Designing a minibinder against an archaeal aspartyl protease

A threonine on a surface strand, able both to hydrogen-bond and to pack against a partner, lay in the middle of the site studied here. The target was an aspartyl protease from the TACK group of archaea, and the binder was a helical protein of 89 residues. All structures were computed, as was every verdict on whether a change helped or hurt binding, and nothing was measured.

Target sequence: MSNKTYSIQFELVKHLITFPAYVNGKGPFDFWLDTGGPGLMLRRFLAEELGLEVIDTGRKGVGAGGEVPILVTTVKSFQFGELELENVQVHVLELTGMEEKFGHKFYGCIGYEVLKEFKVCIDYPKRELMLTK

Starting binder: DDEKEKVLDIILFAATTIKTLAKDKDSAKEVRKNVKKAIKEALKSGFDDDFLKNFLKQLLKEIEKVGDDIKELKKLAEILLKMYKKLAQ

The two are predicted to dock like this:
Amino acid sequence: MSNKTYSIQFELVKHLITFPAYVNGKGPFDFWLDTGGPGLMLRRFLAEELGLEVIDTGRKGVGAGGEVPILVTTVKSFQFGELELENVQVHVLELTGMEEKFGHKFYGCIGYEVLKEFKVCIDYPKRELMLTK
Amino acid sequence: DDEKEKVLDIILFAATTIKTLAKDKDSAKEVRKNVKKAIKEALKSGFDDDFLKNFLKQLLKEIEKVGDDIKELKKLAEILLKMYKKLAQ
């Protein structure tokens, strides 16, 4: 049985694993890895910049200041490193304050729903994220 | 419960994908194909609940019946989103 390993070269921004990604063929946009997050998340301003319709699910999630609406959209493609995802439903979040906190512009993050299909290896010395399936 | 969540995920995926990606006849055709693929994959994963299984089979038929008609696809997406909101509470 053959396994496929996808390599993503990353940088560290104040300890956040950070890598460029392309959304619907546009980019690069810096995303971070958040293994504790639910899935692929776009910041709202990116969804707006790309002209994506943002849909209110009618459900609420828990944010730092209480309940926040769960918003979604679907992107035709999301590409980072050697991996490309197609027709992916993603969450849309504001995530205000990121630039001030990290001194860096982030456009979203990758979490559980993307990562759950892979064996995830983080090689900090080599700055390499390896996803094997 | 797991099977209900699978169906809810499919309903939401179908609604959001139609609403965001179906913009002309060609993209509508592609969207239908991808939504049908997701439904078929869910059905292959198996269901013990016959009601949920039959619901997905019926949804597949409704998508096939609509064809490439963007207006009818968008109407279906609105119905699915309303259904999602009601059932997910």

That threonine was the target's T74. In the starting model, the binder's first helix lay across it and the nearby E53, I55, V72 and Q89. The second helix reached the target's K76 and N87, and the fourth met I55, T57 and R59. Each design below was built on the current lead, the best so far, and compared with it. Every swap was in the binder.

1. Incorporating T20Q and A88E was predicted to reduce affinity sharply. In the first helix, T20 had touched the target's E53 and T73 and hydrogen-bonded to the backbone of T74, while A88 in the fourth helix had rested against the target's R59. The variant could not be placed reliably. Glutamine may have been too long for that close approach, but either swap could have been responsible.

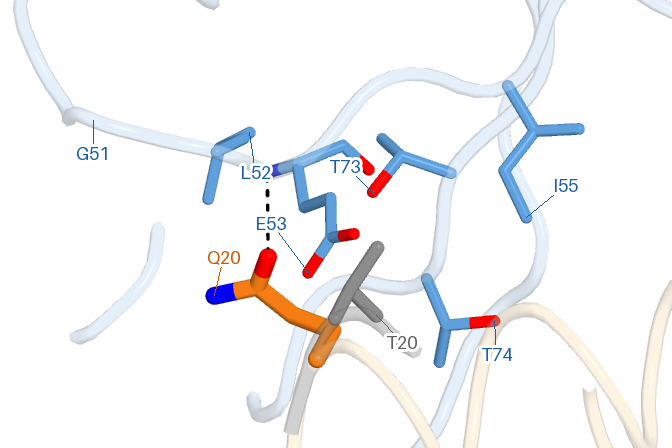
T20Q is shown near the target's E53, T73 and T74, with the old side chain gray, the new one orange and target residues blue. Throughout, dashed lines are the polar contacts of just the one model drawn; only those that persist from model to model count as bonds in the text.

2. With T17D and N34Q introduced, predicted affinity fell. The binder's T17 had hydrogen-bonded to and packed against the target's T74, and N34 in the second helix had done likewise with the target's N87. No dependable complex emerged. Partly burying an aspartate's charge may have been costly, though the longer amide at 34 was also a suspect.

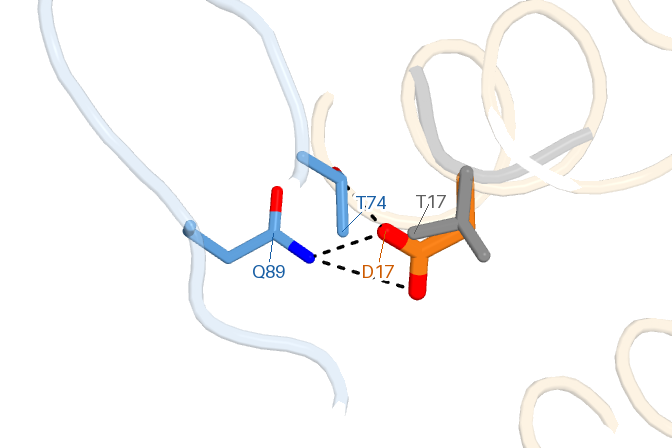
T17D is shown beside the target's T74 and Q89.

3. With L12M, K85M and A88G, the modelled association seemed to deteriorate. M12 kept leucine's contacts with the target's T57 and V72 but traded Q89 for I55. M85 lay against T57 as lysine had, while G88, lacking a side chain, let go of R59. Elsewhere, the binder's T16 and N34 stopped packing against the target's V72 and N87, respectively. The loss could not be assigned to one swap.

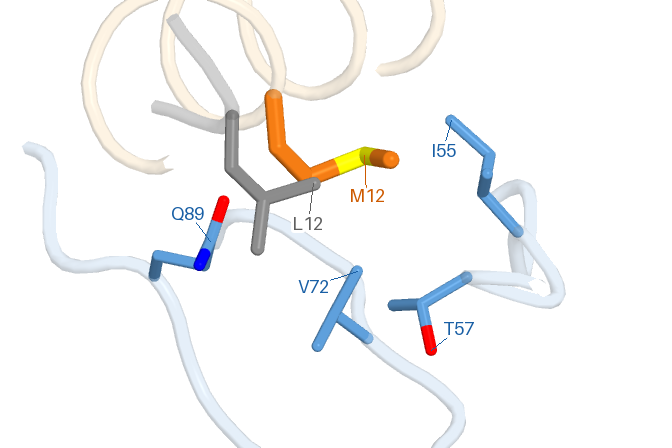
L12M is shown among the target's I55, T57, V72 and Q89.

4. Introduced together, E5R, L21F and L81M gave a predicted affinity that was badly compromised. The binder's E5 had only grazed the target's R59, L21 had lain against T74 and K76, and L81 against I55. The new binding mode was too uncertain to read. Repulsion between arginines and crowding by phenylalanine were both plausible causes.

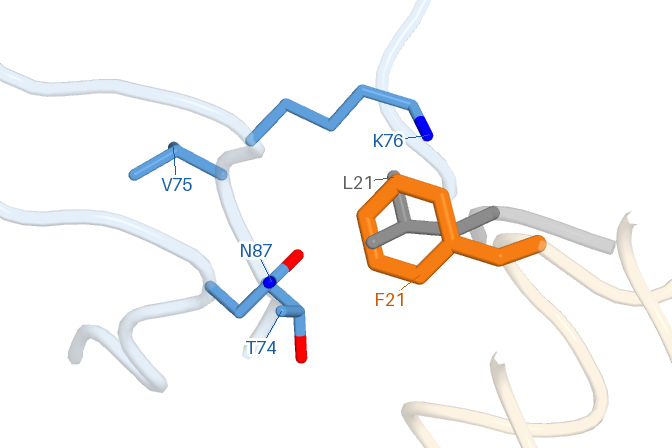
L21F is shown near the target's T74, K76 and N87.

5. With L12Y, Y84E and Q89L, the binder appeared in the model to bind far less tightly. Its own Q89, the last residue of the chain, had merely brushed the target's G58. L12, however, had sat against the target's T57, V72 and Q89, and Y84 had covered T57 and R59 while hydrogen-bonding to the latter. No convincing arrangement was found. Glutamate might pair with arginine, but it probably could not replace the broad face of a ring.

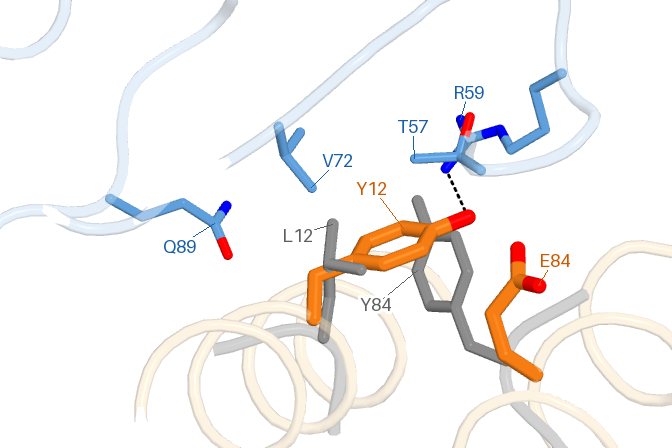
L12Y and Y84E are shown with the target's T57, R59, V72 and Q89.

6. One would expect the F13I variant to bind more weakly than the current lead. The backbone of F13, in the first helix, had hydrogen-bonded to the target's Q89, which I13 hardly reached. Hydrogen bonds from the binder's T17 and T20 to the target's T74, and from N34 to the target's N87, also disappeared. Since isoleucine offers the same backbone groups, its branched side chain presumably changed how the helix was seated.

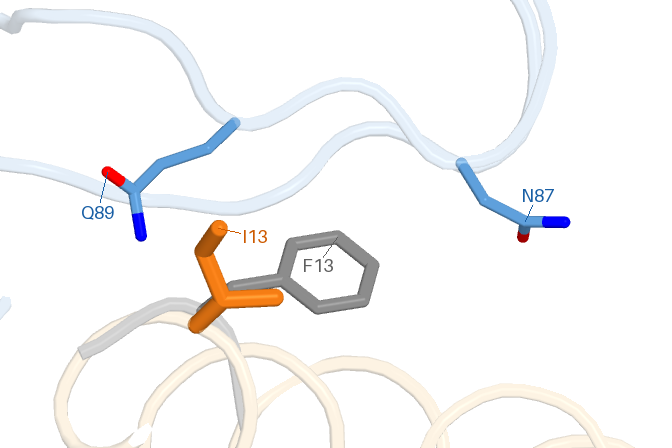
F13I is shown near the target's N87 and Q89.

7. Incorporating F13Y and T16V was predicted to boost affinity. Y13 kept an aromatic ring and hydrogen-bonded to the backbone of the target's N87, replacing the old bond to Q89. V16 gave up threonine's hydrogen bonds to the target's T74 and Q89, but packed against T73 as well as I55 and V72. A nonpolar side chain plausibly suited this greasy patch, though neither swap was tested alone. The binder's T20 and N34 lost their hydrogen bonds and K19 some packing, yet this design became the current lead.

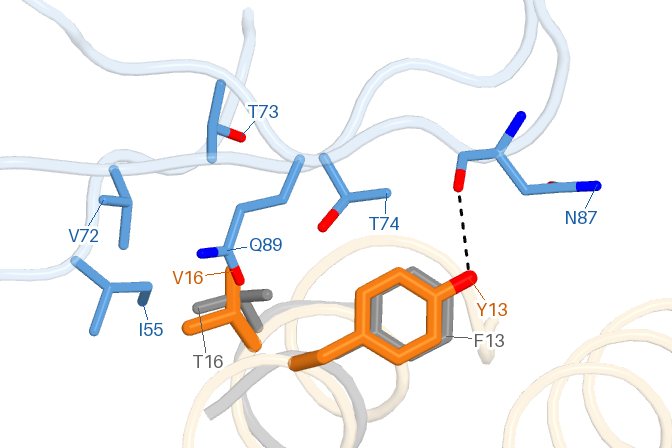
T16V and F13Y are shown with the target's I55, V72, T73, T74, N87 and Q89.

8. With E5D and L12V introduced, computed affinity fell steeply. In the current lead, E5 had formed a salt bridge with the target's R59, and L12 had touched T57 and Q89. Both swaps shortened a side chain while keeping its character, so lost reach was a reasonable guess, but there was no trustworthy model of the complex to check it against.

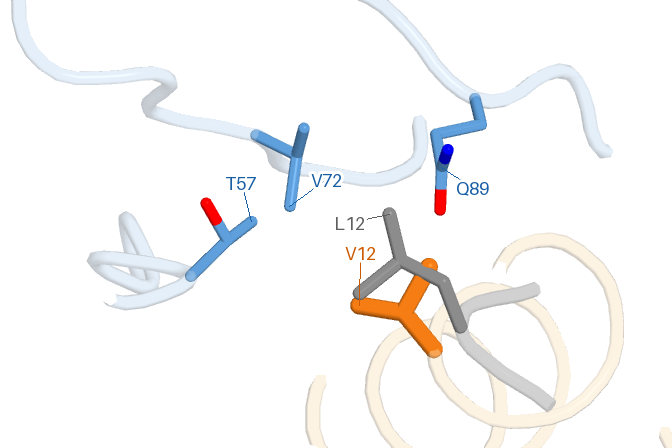
L12V is shown near the target's T57, V72 and Q89.

9. With L81F, the predicted association seemed to worsen. Leucine had rested on the target's I55, and phenylalanine reached T57 as well. The binder's K19 regained packing against the target's E53, but K85 lost its hold on T57. The ring may have intruded on space used by this neighbour in the fourth helix.

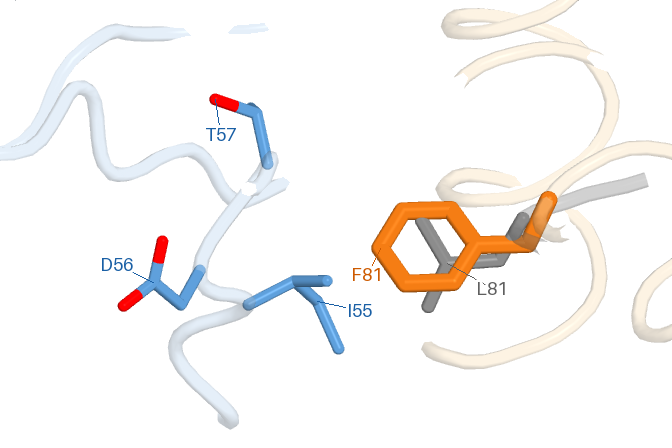
L81F is shown beside the target's I55, D56 and T57.

10. Introduced into the binder, D24Q, D26I and K85R gave an improved predicted affinity. Neither aspartate had made lasting contact. Q24, at the end of the first helix, now hydrogen-bonded to the target's N24 and the backbone of T74 and K76, and touched L52, while I26 in the following loop leaned on K76. R85 exchanged lysine's packing on the target's T57 and G58 for a hydrogen bond to the backbone of D56. The binder's T20 and N34 recovered their hydrogen bonds, and L21 reached the target's N87. Longer polar side chains apparently found backbone groups that had been out of reach. All three swaps were carried forward.

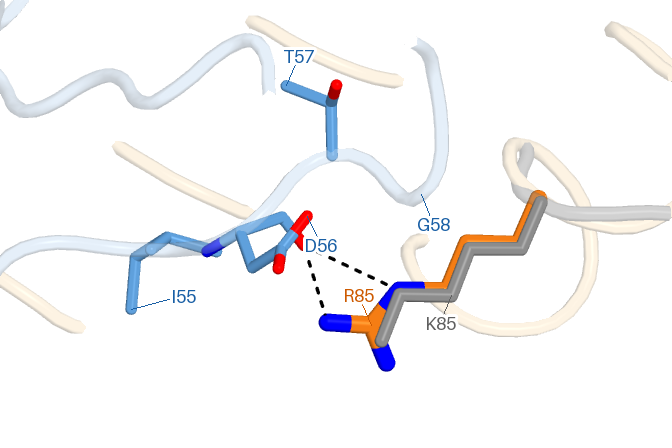
K85R is shown with the target's I55, D56, T57 and G58.

11. With L81W, the binder appeared, computationally, to bind much less tightly. Like phenylalanine, tryptophan added the target's T57 to leucine's contact with I55, and position 85 again suffered, as R85 lost its bond to the backbone of D56. Both rings had now failed as single swaps, which suggested limited room here despite the added contact.

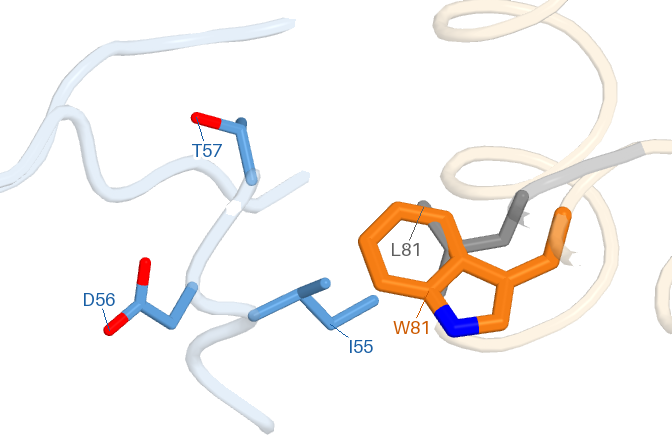
L81W is shown beside the target's I55, D56 and T57.

12. One would expect the N34V variant to bind more tightly than the current lead. Valine kept asparagine's packing against the target's N87 but could not hydrogen-bond to it, and the binder's L21 lost touch with N87 too. The contacts did not explain the gain. Perhaps a compact nonpolar group was cheaper to bury than an amide. The swap was kept.

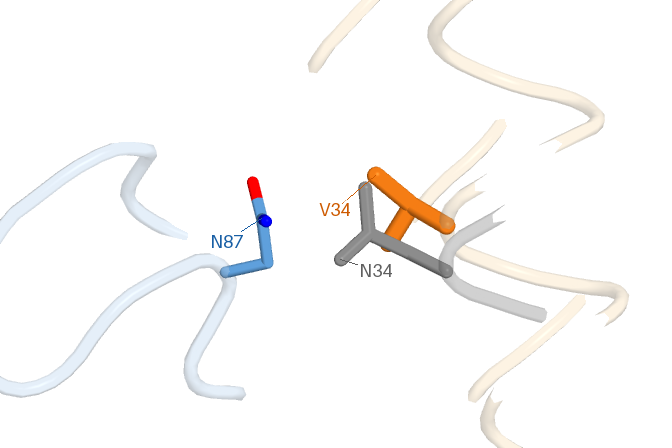
N34V is shown next to the target's N87.

13. Incorporating Y13T and K19Q was predicted to reduce affinity greatly. T13 lost tyrosine's bond to the backbone of the target's N87 and scarcely met Q89. Q19 stayed on the target's I55 but lost the packing and salt bridge with E53. The binder's T17 came away from the target's T74 and L12 from Q89, although T20 and L21 gained contacts. As with isoleucine, a branched residue at 13 accompanied disruption at T74, but the lost charge may also have mattered.

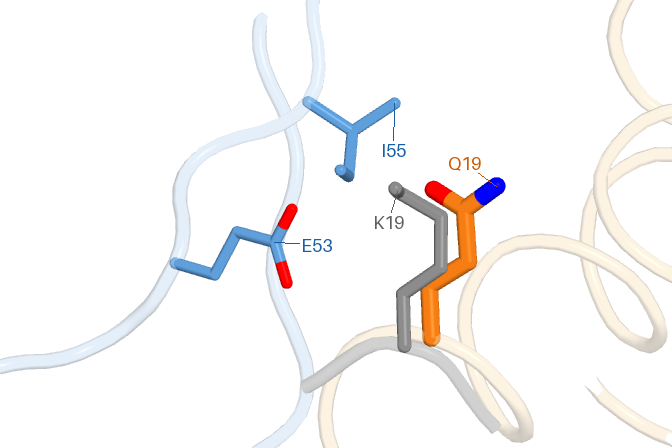
K19Q is shown with the target's E53 and I55.

14. With Q24S and R85K introduced, modelled affinity dropped. Serine, presumably too short, kept none of glutamine's contacts with the target's N24, L52 and T74. K85 returned to packing on the target's T57 without arginine's bond to D56, and the binder's K23 slipped off E53. This supported the joint value of Q24 and R85 without separating them.

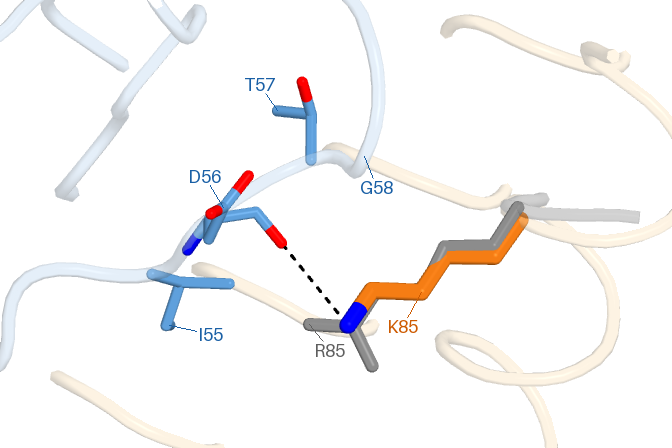
R85K is shown with the target's I55, D56, T57 and G58.

15. With K19Y, L21M and V34Y, the computed association seemed to weaken. Y19 held the target's I55 but not E53, and M21 lost leucine's contacts with T74 and K76. Y34 stayed on the target's N87 and added packing and a hydrogen bond with E86. The binder's Q24 and E30 also gained contacts, while T20 left the target's T73. Additions around the edge apparently did not repay the losses nearer the centre.

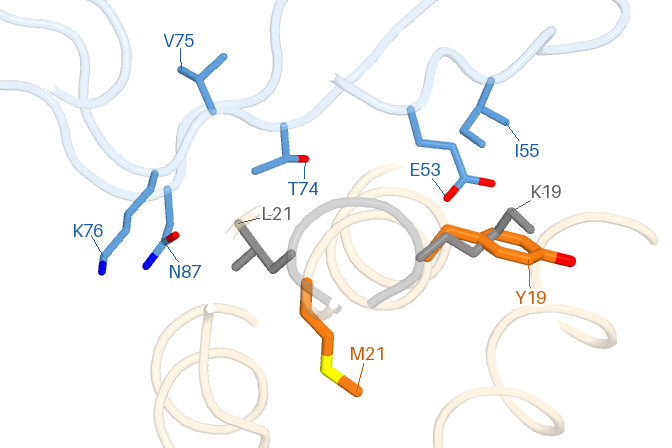
K19Y and L21M are shown with the target's E53, I55, T74, K76 and N87.

16. Introduced together, T17S and I26M gave a predicted affinity that was improved. S17 preserved threonine's hydrogen bond and packing with the target's T74, so the methyl group seemed dispensable. I26 had by then drifted from the target, whereas the longer M26 lay against K76. The binder's K23 formed a salt bridge with the target's E53, T20 reached I55 and L21 regained N87. Either swap might have driven the gain, and both were kept.

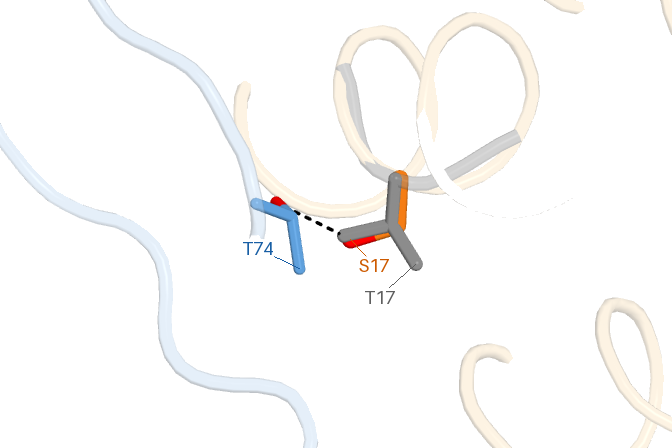
T17S is shown next to the target's T74.

Design 16 was the best overall, with a confidently modelled interface and predicted binding far better than at the start. It carried F13Y, T16V, T17S, D24Q, D26M, N34V and K85R.

Final binder: DDEKEKVLDIILYAAVSIKTLAKQKMSAKEVRKVVKKAIKEALKSGFDDDFLKNFLKQLLKEIEKVGDDIKELKKLAEILLKMYRKLAQ

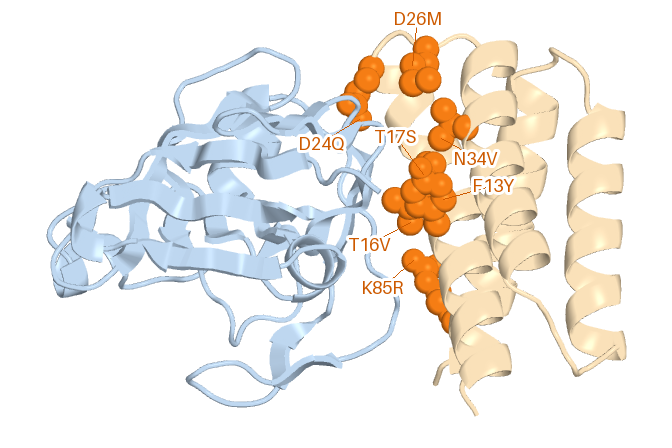
The whole final complex is shown with the target pale blue, the binder pale orange and side chains that differ from the start as orange spheres.

The predictions favored a first helix seated closely on the strand bearing the target's T74. That meant small hydroxyl side chains at binder positions 17 and 20, valine at 16 against the target's I55, V72 and T73, and leucines at 12 and 21. An aromatic residue suited 13, with tyrosine able to reach the backbone of the target's N87. Lysines at 19 and 23 were favored near the target's E53, and 23 supplied the salt bridge in the final model.

Around this core, the models preferred binder side chains with reach: glutamine at 24 and arginine at 85 for target backbone groups, and methionine at 26 against the target's K76. They also favored compact valine at 34 beside the target's N87, leucine at 81 on I55, and Y84 and A88 against R59.

The clearest things to avoid were aromatic rings at binder position 81 and isoleucine at 13, each predicted to weaken binding on its own. Shortening 12 or 24, lengthening 20, placing an acid at 17 or 84, and removing the charge at 19 were disfavored too, though only in combination with other swaps.